Side-chain replacements in a minibinder against a RelA/SpoT family protein

A helical tyrosine sits at the centre of the binding site on the target, a RelA/SpoT family protein, with nonpolar side chains along one stretch of its helix and two aspartates along the other. The binder is a 63-residue miniprotein that meets this surface with two helices. All structures and binding effects described here come from computation, not experiment.

Target sequence: MLAPYGVQAQIIGYLHDVVEDTVVSKDDVHARFGPFIGECVGLLTDAPAATRAERKARTHARLASVRSGPAELALVVKAADRLANVRSCVADCRQVLWHTYRCEHPAFRDAVYRAGLCDPLWCELDSLLAPADIPATHV

Starting binder sequence: MSAKKRRKLRRNEKRKKAYEDEHEEYREYLKKSGKSKAEREEPLRELRDAMEWSLEVRYAAIN

In silico complex, binder last:
Amino acid sequence: MLAPYGVQAQIIGYLHDVVEDTVVSKDDVHARFGPFIGECVGLLTDAPAATRAERKARTHARLASVRSGPAELALVVKAADRLANVRSCVADCRQVLWHTYRCEHPAFRDAVYRAGLCDPLWCELDSLLAPADIPATHV
Amino acid sequence: MSAKKRRKLRRNEKRKKAYEDEHEEYREYLKKSGKSKAEREEPLRELRDAMEWSLEVRYAAIN
């Protein structure tokens, strides 16, 4: 999925949630992979919050502040991560989770989407979360 | 081993499988893009090193 966007995008993808899931700090990432990858992982690391909705709102606000430039690679990785999760969700028929992603999609897109940056990822993501009834084959 | 640790282990095994699949996809992408074996060597090594470190720290986080 991230192969067209280069090796750094894929490395950031491997690391995007490592600070949240392990004892690894943002400083550890910076020291091992350098300031650019460290910055991108930092942009992708959720701030603590009491609820999922608040946590996502804080992350969306931070990502929305990313201006045109190299740090947009973090936005590519974020879109790819959501697409991977949505693909898995659809493949496993996880309807409750799918509805969660669909409800989140407008705010997520407003924060993360940049025209021309990774349009193929967004084309698929928009299609998988389109406002449509549950497929008729499940009825 | 506790049920909590077993779930974390299964998640890491799934992640490992996904990382290996993604690495292979990138190797094929570079070949299709016309990169020579020498041109592919460094980006693939760099990617492998990051993948292995990510897995190592995630497995170490299972207590």

In the starting model, the binder's first helix presents Arg15, Tyr19, Tyr26 and Tyr29, while its second lies along the site from Glu46 to Ala61. Both contact target Tyr14. Target residues are always labelled as such, and all others belong to the binder. Each variant is built on and compared with the running best, initially the starting design.

1. Tyr26Phe alters a first-helix residue that rests on target Ala3, Val7 and Gln10, and Leu47Trp a second-helix residue against target Val7, Gln10 and Tyr14. Carrying both, the binder is predicted to bind far worse than the running best, and the pair is dropped. Phe26 keeps its partners. Trp47 hydrogen-bonds to target Gln10 and Tyr14 but leaves target Val7, and Glu46 loses target Ile11. The indole may fit poorly despite its new bonds, although this variant cannot separate the two replacements.

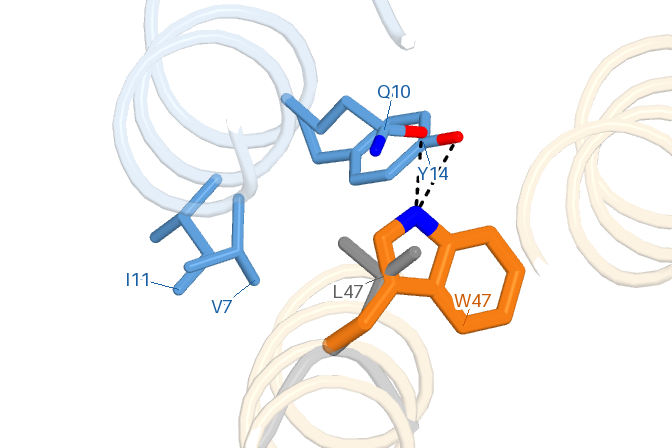
Leu47Trp beside target Val7, Gln10, Ile11 and Tyr14, with the old side chain gray, the new one orange and target residues blue. Each close-up shows one of several predicted models, with close polar atoms joined by dashes; the description keeps to bonds found in a majority of the models.

2. Ala50Pro and Arg58Tyr both lie in the second helix. Ala50 sits against target Ile11 and Phe33. Arg58 forms salt bridges with target Asp17 and Asp21, hydrogen-bonds to the target Tyr14 backbone and contacts target Val18 and Thr22. The pair probably impairs binding severely and is discarded. No reliable bound arrangement emerges. Proline could distort the helix, and tyrosine removes a charge that complements the aspartates.

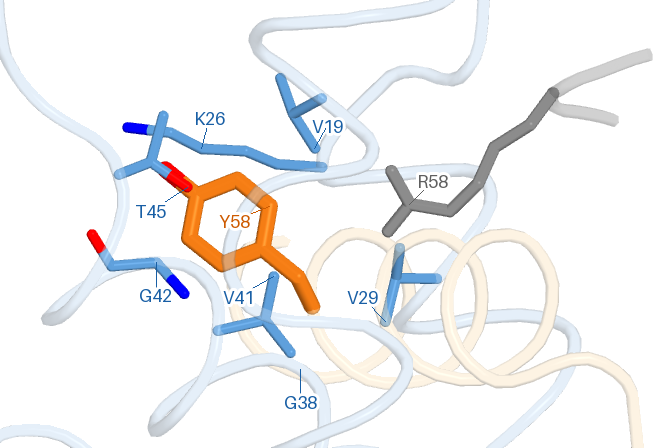
Arg58Tyr, with the variant superimposed on the earlier design's pose and target Val19, Lys26, Val29 and Val41 among the residues drawn.

3. Trp53Phe shrinks the second-helix ring that covers target Leu15, Val24, Arg32 and Phe33. It is predicted to be binding-neutral and is not kept. Phe53 reaches the same residues, while small shifts elsewhere bring Val57 onto target Thr22 and take Glu46 off target Ile11. A single aromatic ring appears sufficient for this largely nonpolar patch.

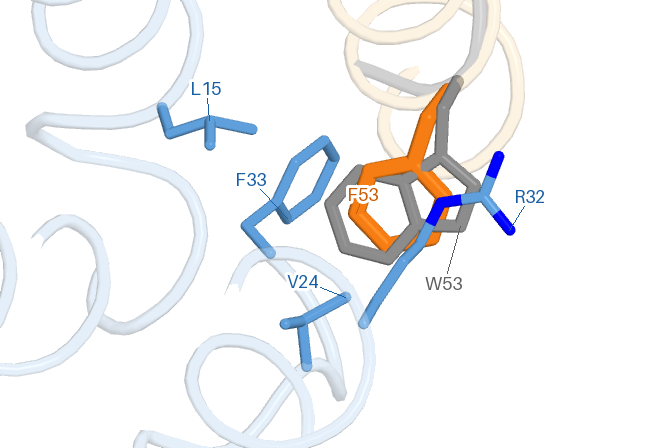
Trp53Phe with target Leu15, Val24, Arg32 and Phe33.

4. Ala61Phe enlarges a residue near the end of the second helix that touches target Thr22. Binding is modelled for this variant, and the result is parity with the running best, which stays in place. Phe61 also reaches target Asp21 and Val23, but this added contact at the edge of the site seems to contribute little.

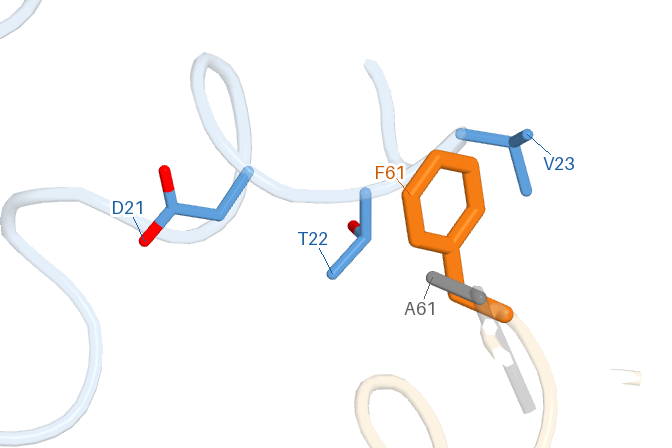
Ala61Phe with target Asp21, Thr22 and Val23.

5. Ser54Trp replaces a small second-helix residue that hydrogen-bonds to the target Tyr14 backbone. The binder with this replacement is a weaker predicted hit than the running best and is set aside. Trp54 retains the bond and lies against target Tyr14, but Arg58 loses its own bond to that backbone and Leu47 leaves target Val7. The bulky ring probably displaces its neighbours.

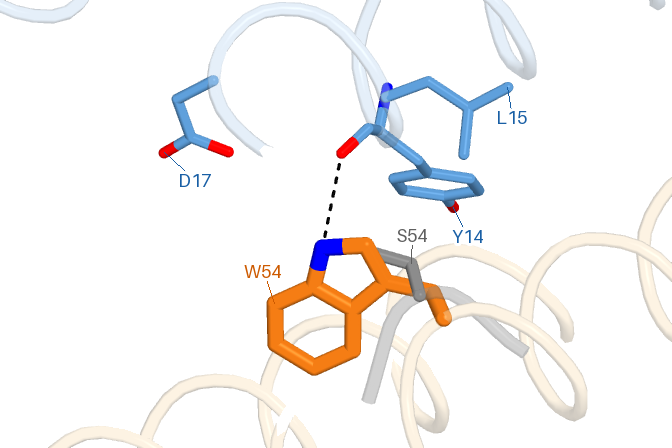
Ser54Trp with target Tyr14, Leu15 and Asp17.

6. Tyr29Asp removes a first-helix ring resting on target Ala3 and Pro4. It is expected to leave binding as is, and is not adopted. Asp29 only grazes target Ala3, and Leu47 loses contact with target Tyr14. The lack of a penalty suggests that the ring at position 29 is dispensable.

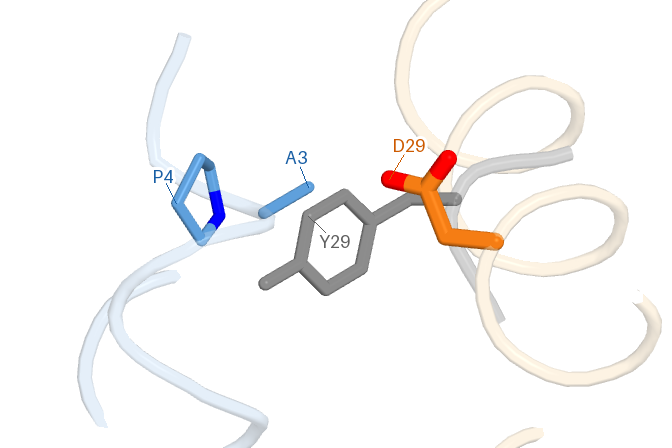
Tyr29Asp with target Ala3 and Pro4.

7. His23Arg and Glu25Lys change first-helix residues that lightly brush target Tyr14 and Met1, respectively. Carrying both, the binder is predicted to bind like the running best, and neither is retained. Arg23 remains marginal, Lys25 has no consistent target partner, and Ser54 loses its bond to the target backbone. The added positive charges apparently find nothing to pair with.

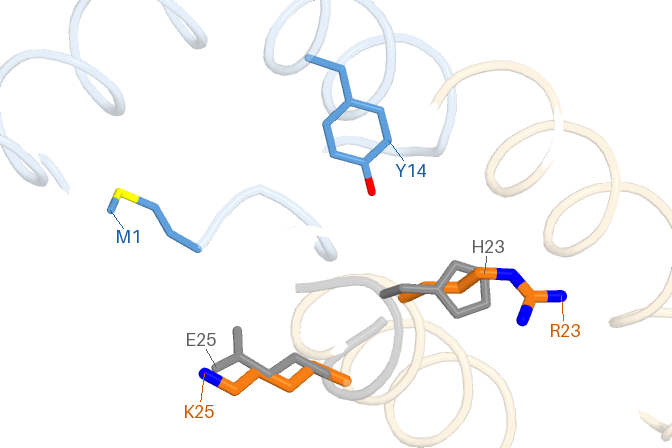
His23Arg and Glu25Lys with target Met1 and Tyr14.

8. Ala50Trp enlarges the methyl group facing target Ile11 and Phe33, while Ser54Glu replaces the serine bonded to the target Tyr14 backbone. Together they are predicted to impair binding greatly, and are rejected. The complex cannot be modelled with confidence. Tryptophan may crowd the nonpolar contact, and glutamate may be unfavourable near target Asp17.

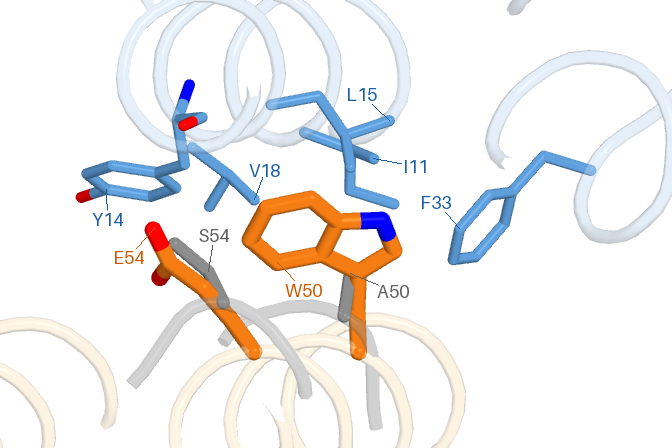
Ala50Trp and Ser54Glu with target Ile11, Tyr14, Leu15, Val18 and Phe33.

9. Ala50Glu changes only the alanine against target Ile11 and Phe33. It is a large predicted loss for binding and is dropped. Although the binder's placement is too uncertain to give contacts, a change at position 50 alone suffices for the loss. A longer, charged side chain probably cannot be buried in so close and nonpolar a spot.

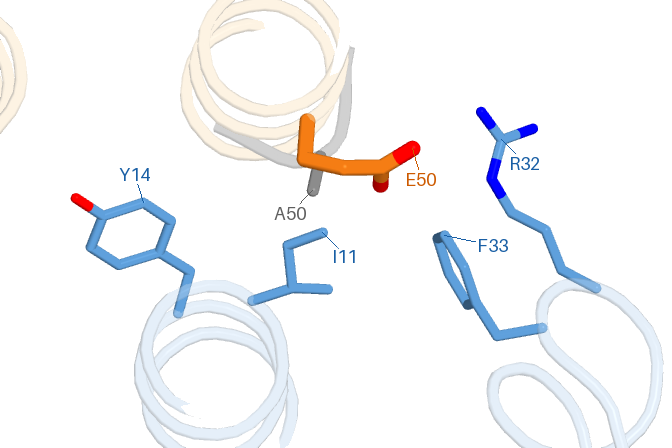
Ala50Glu with target Ile11, Tyr14, Arg32 and Phe33.

10. Ala50Arg puts a long cation opposite target Ile11 and Phe33, and Arg58Thr removes the one paired with target Asp17 and Asp21. When binding is computed, the result is a large loss relative to the running best, which is unchanged. No dependable complex is obtained. Crowding at position 50 would fit the other replacements there, so the separate cost of Thr58 is unknown.

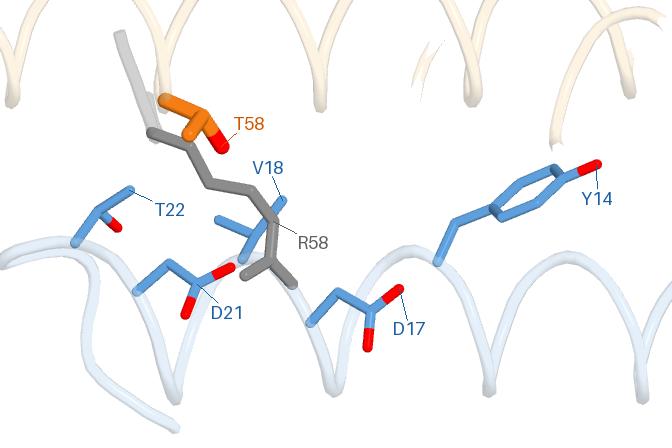
Arg58Thr with target Tyr14, Asp17, Val18, Asp21 and Thr22.

11. Tyr29Glu exchanges the ring on target Ala3 and Pro4 for a flexible acid. The resulting binder is a comparable predicted hit to the running best and does not replace it. Like aspartate, Glu29 merely skims target Ala3, and Leu47 loses target Tyr14. This end of the interface again appears tolerant.

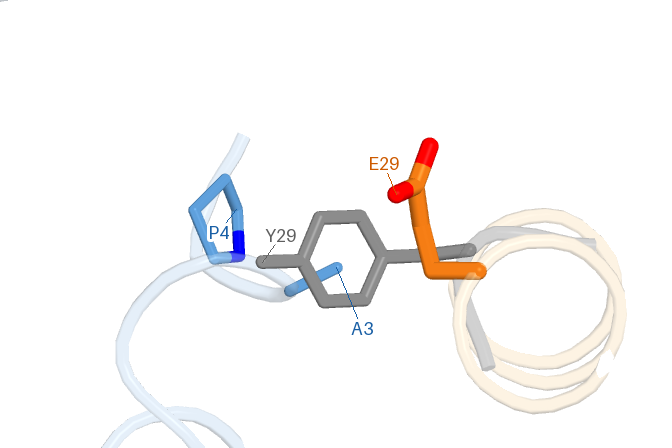
Tyr29Glu with target Ala3 and Pro4.

12. Tyr29Ala truncates the residue on target Ala3 and Pro4, and Trp53Phe trims the one on target Leu15, Val24, Arg32 and Phe33. The pair is expected to leave binding about the same and is not carried forward. Ala29 makes no lasting target contact, whereas Phe53 covers its whole patch. This agrees with the tolerance seen at each position separately.

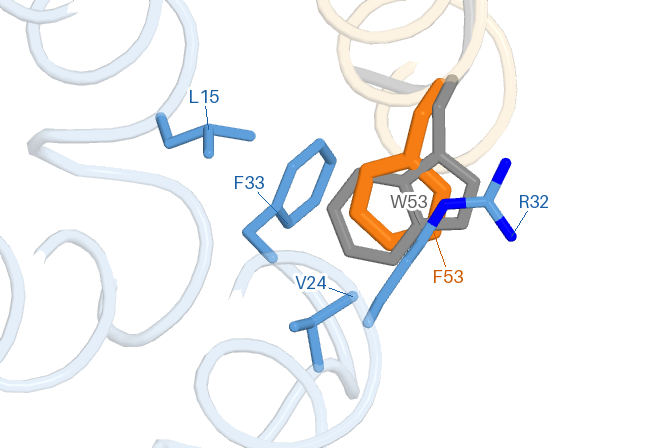
Trp53Phe in the double variant, with target Leu15, Val24, Arg32 and Phe33.

13. Tyr29His places a smaller ring at target Ala3 and Pro4. Arg58Lys changes the cation that engages target Asp17, Asp21, Val18, Thr22 and the target Tyr14 backbone. Carrying both, the binder is predicted to bind far better and becomes the running best. His29 preserves the old contacts, and Lys58 keeps all but the salt bridge to target Asp21. The backbones of Tyr19 and His23 now hydrogen-bond to target Tyr14, and Tyr26 reaches target Gly6. The first helix may be seated more closely, but neither replacement can be credited alone.

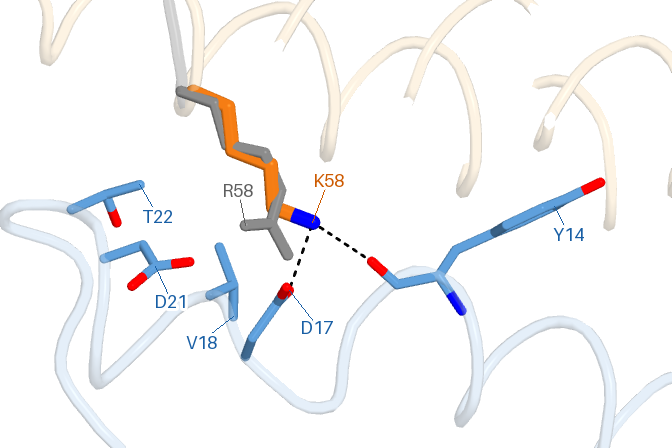
Arg58Lys with target Tyr14, Asp17, Val18, Asp21 and Thr22.

14. Tyr19Phe removes the hydroxyl from a first-helix residue that lies against target Tyr14 and bonds to it through its own backbone. Pro43Lys changes a second-helix residue in slight contact with target Val7. The pair probably impairs binding and is not kept. Phe19 stays against target Tyr14, but the backbone bonds from positions 19 and 23 disappear, as do the links from Arg15 to target Asp21 and Glu25 to target Met1. The hydroxyl may help position the first helix, though Lys43 could also contribute.

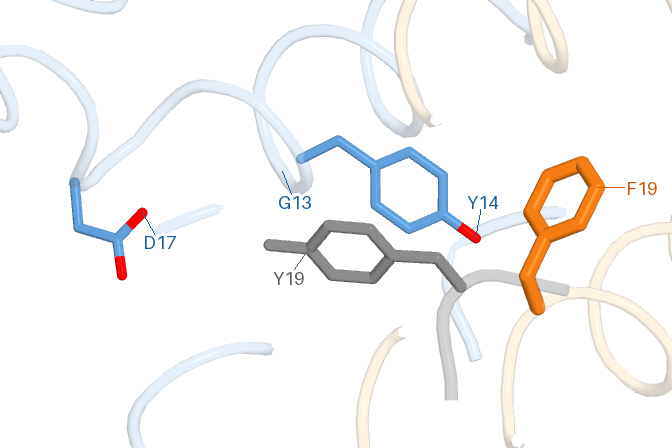
Tyr19Phe with target Gly13, Tyr14 and Asp17.

15. Glu25Ser shortens a first-helix residue that, in the running best, hydrogen-bonds to the target Met1 backbone. It is binding-neutral in the prediction, so Glu25 stays. Ser25 only brushes target Met1 and Ala3, while Glu22 takes up a bond to the target Met1 backbone, which may compensate.

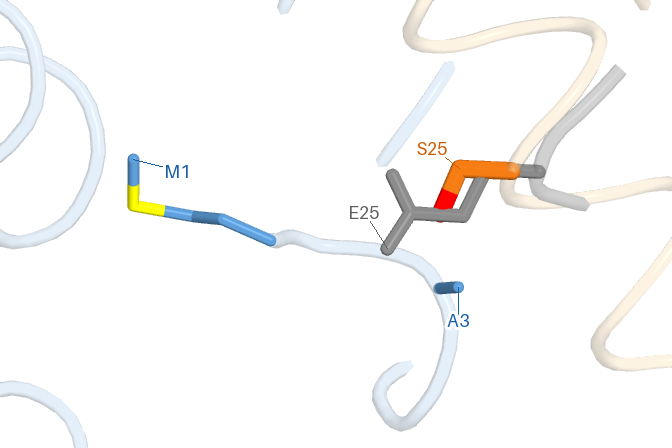
Glu25Ser with target Met1 and Ala3.

16. Ala61Leu puts a branched side chain where alanine touches target Thr22. Binding is modelled, and the result is a large loss relative to the running best, so alanine is retained. Leu61 still touches target Thr22, but Lys58 loses target Val18 and its bond to the target Tyr14 backbone. Size alone is an inadequate explanation, since phenylalanine is tolerated alongside Arg58. Leucine's shape, or a greater sensitivity of Lys58 to its neighbour, may be responsible.

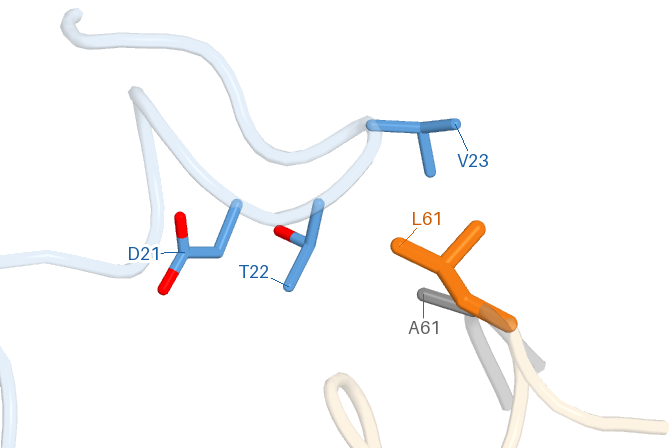
Ala61Leu with target Asp21, Thr22 and Val23.

17. Tyr26Arg replaces a ring that covers target Ala3, Gly6, Val7 and Gln10 and bonds to the target Val7 backbone. Pro43Ser alters the proline grazing target Val7. The binder with both is a far weaker predicted hit than the running best and is discarded. Arg26 contacts the same residues, hydrogen-bonding to target Gln10 and the backbone of target Ala3 and Gly6, but Tyr19 and His23 lose their backbone bonds to target Tyr14. New polar bonds may not repay the loss of a flat, nonpolar ring, although the effect of Ser43 is unresolved.

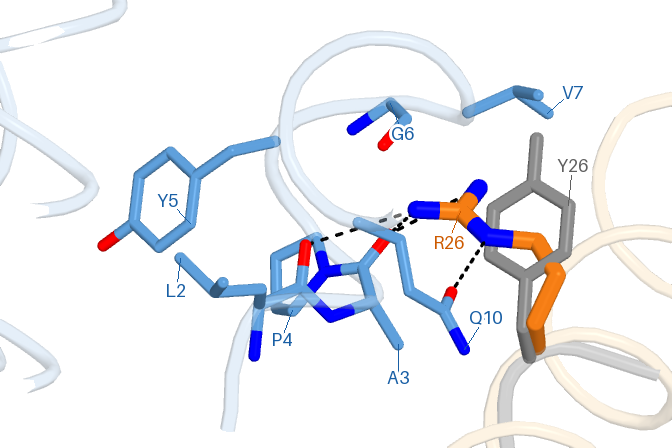
Tyr26Arg with target residues including Ala3, Gly6, Val7 and Gln10.

18. Tyr26Phe, now alone, removes the hydroxyl from the ring on target Ala3, Gly6, Val7 and Gln10. It is expected to improve binding, and this variant becomes the running best. Phe26 keeps those contacts without the bond to the target Val7 backbone, and Glu22 gains a hydrogen bond to target Gln10. Burying the hydroxyl may cost more than its bond returns. The result also points to Leu47Trp as the likelier liability in variant 1, though the backgrounds differ.

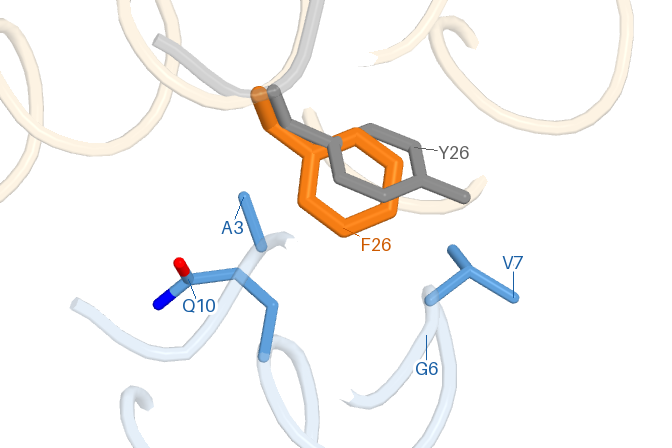
Tyr26Phe with target Ala3, Gly6, Val7 and Gln10.

19. Tyr19Phe alters the ring against target Tyr14, and Leu47Ile moves the branch point of the side chain on target Val7, Gln10 and Tyr14. Carrying both, the binder is predicted to bind far worse than the running best, and the pair is dropped. Both residues keep their packing partners, but positions 19 and 23 lose their backbone bonds to target Tyr14, Arg15 loses target Asp21, and Glu22 switches from target Gln10 to target Tyr14. The resemblance to variant 14 implicates the shared Tyr19Phe, with isoleucine possibly adding to the penalty.

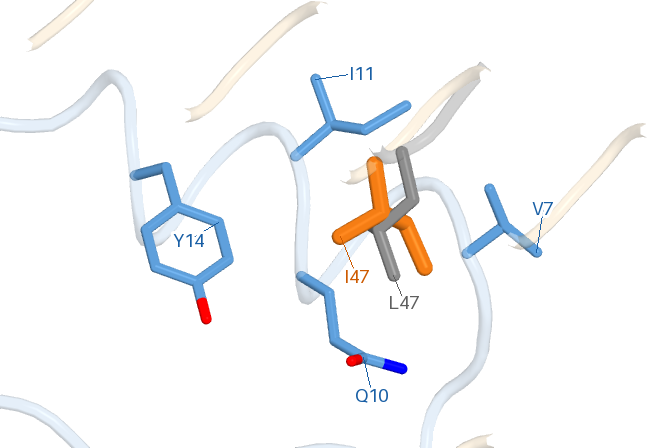
Leu47Ile with target Val7, Gln10, Ile11 and Tyr14.

The best design overall is variant 18, which carries Tyr26Phe, Tyr29His and Arg58Lys. It is predicted to bind far better than the starting design, and its interface is modelled with confidence.

Final binder sequence: MSAKKRRKLRRNEKRKKAYEDEHEEFREHLKKSGKSKAEREEPLRELRDAMEWSLEVKYAAIN

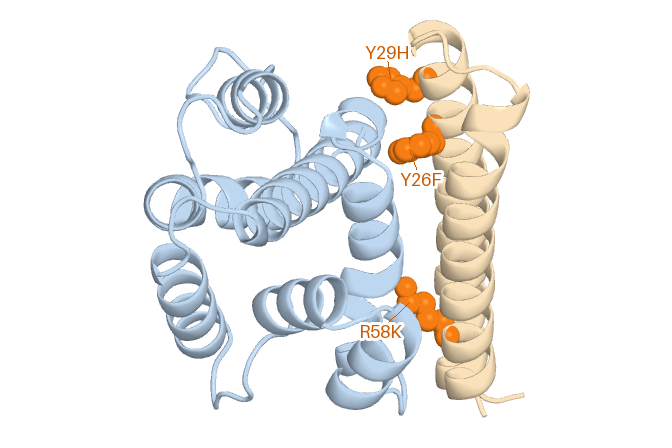
The whole final complex, with the target pale blue, the binder pale orange and side chains that differ from the start as orange spheres.

The predictions favour a binder that surrounds target Tyr14 with Tyr19, Leu47, Met51 and a small Ser54, supported by backbone hydrogen bonds from the first helix. They favour alanine at position 50 against target Ile11 and Phe33, phenylalanine at 26 over target Gly6 and Val7, and either tryptophan or phenylalanine at 53. Target Asp17 and Asp21 are met by positive charges at 15 and 58, with lysine at 58 preferred when introduced together with His29. Positions 23, 25 and 29 otherwise appear permissive.

The predictions argue most consistently against replacing Ala50. They also disfavour tryptophan at 54 and leucine at 61 beside Lys58. On the weaker evidence of paired replacements, they discourage removing the Tyr19 hydroxyl, reshaping Leu47, placing arginine at 26 or neutralising position 58. Across this site, preserving the modelled fit around target Tyr14 appears to matter more than adding bulk or hydrogen bonds at any one side chain.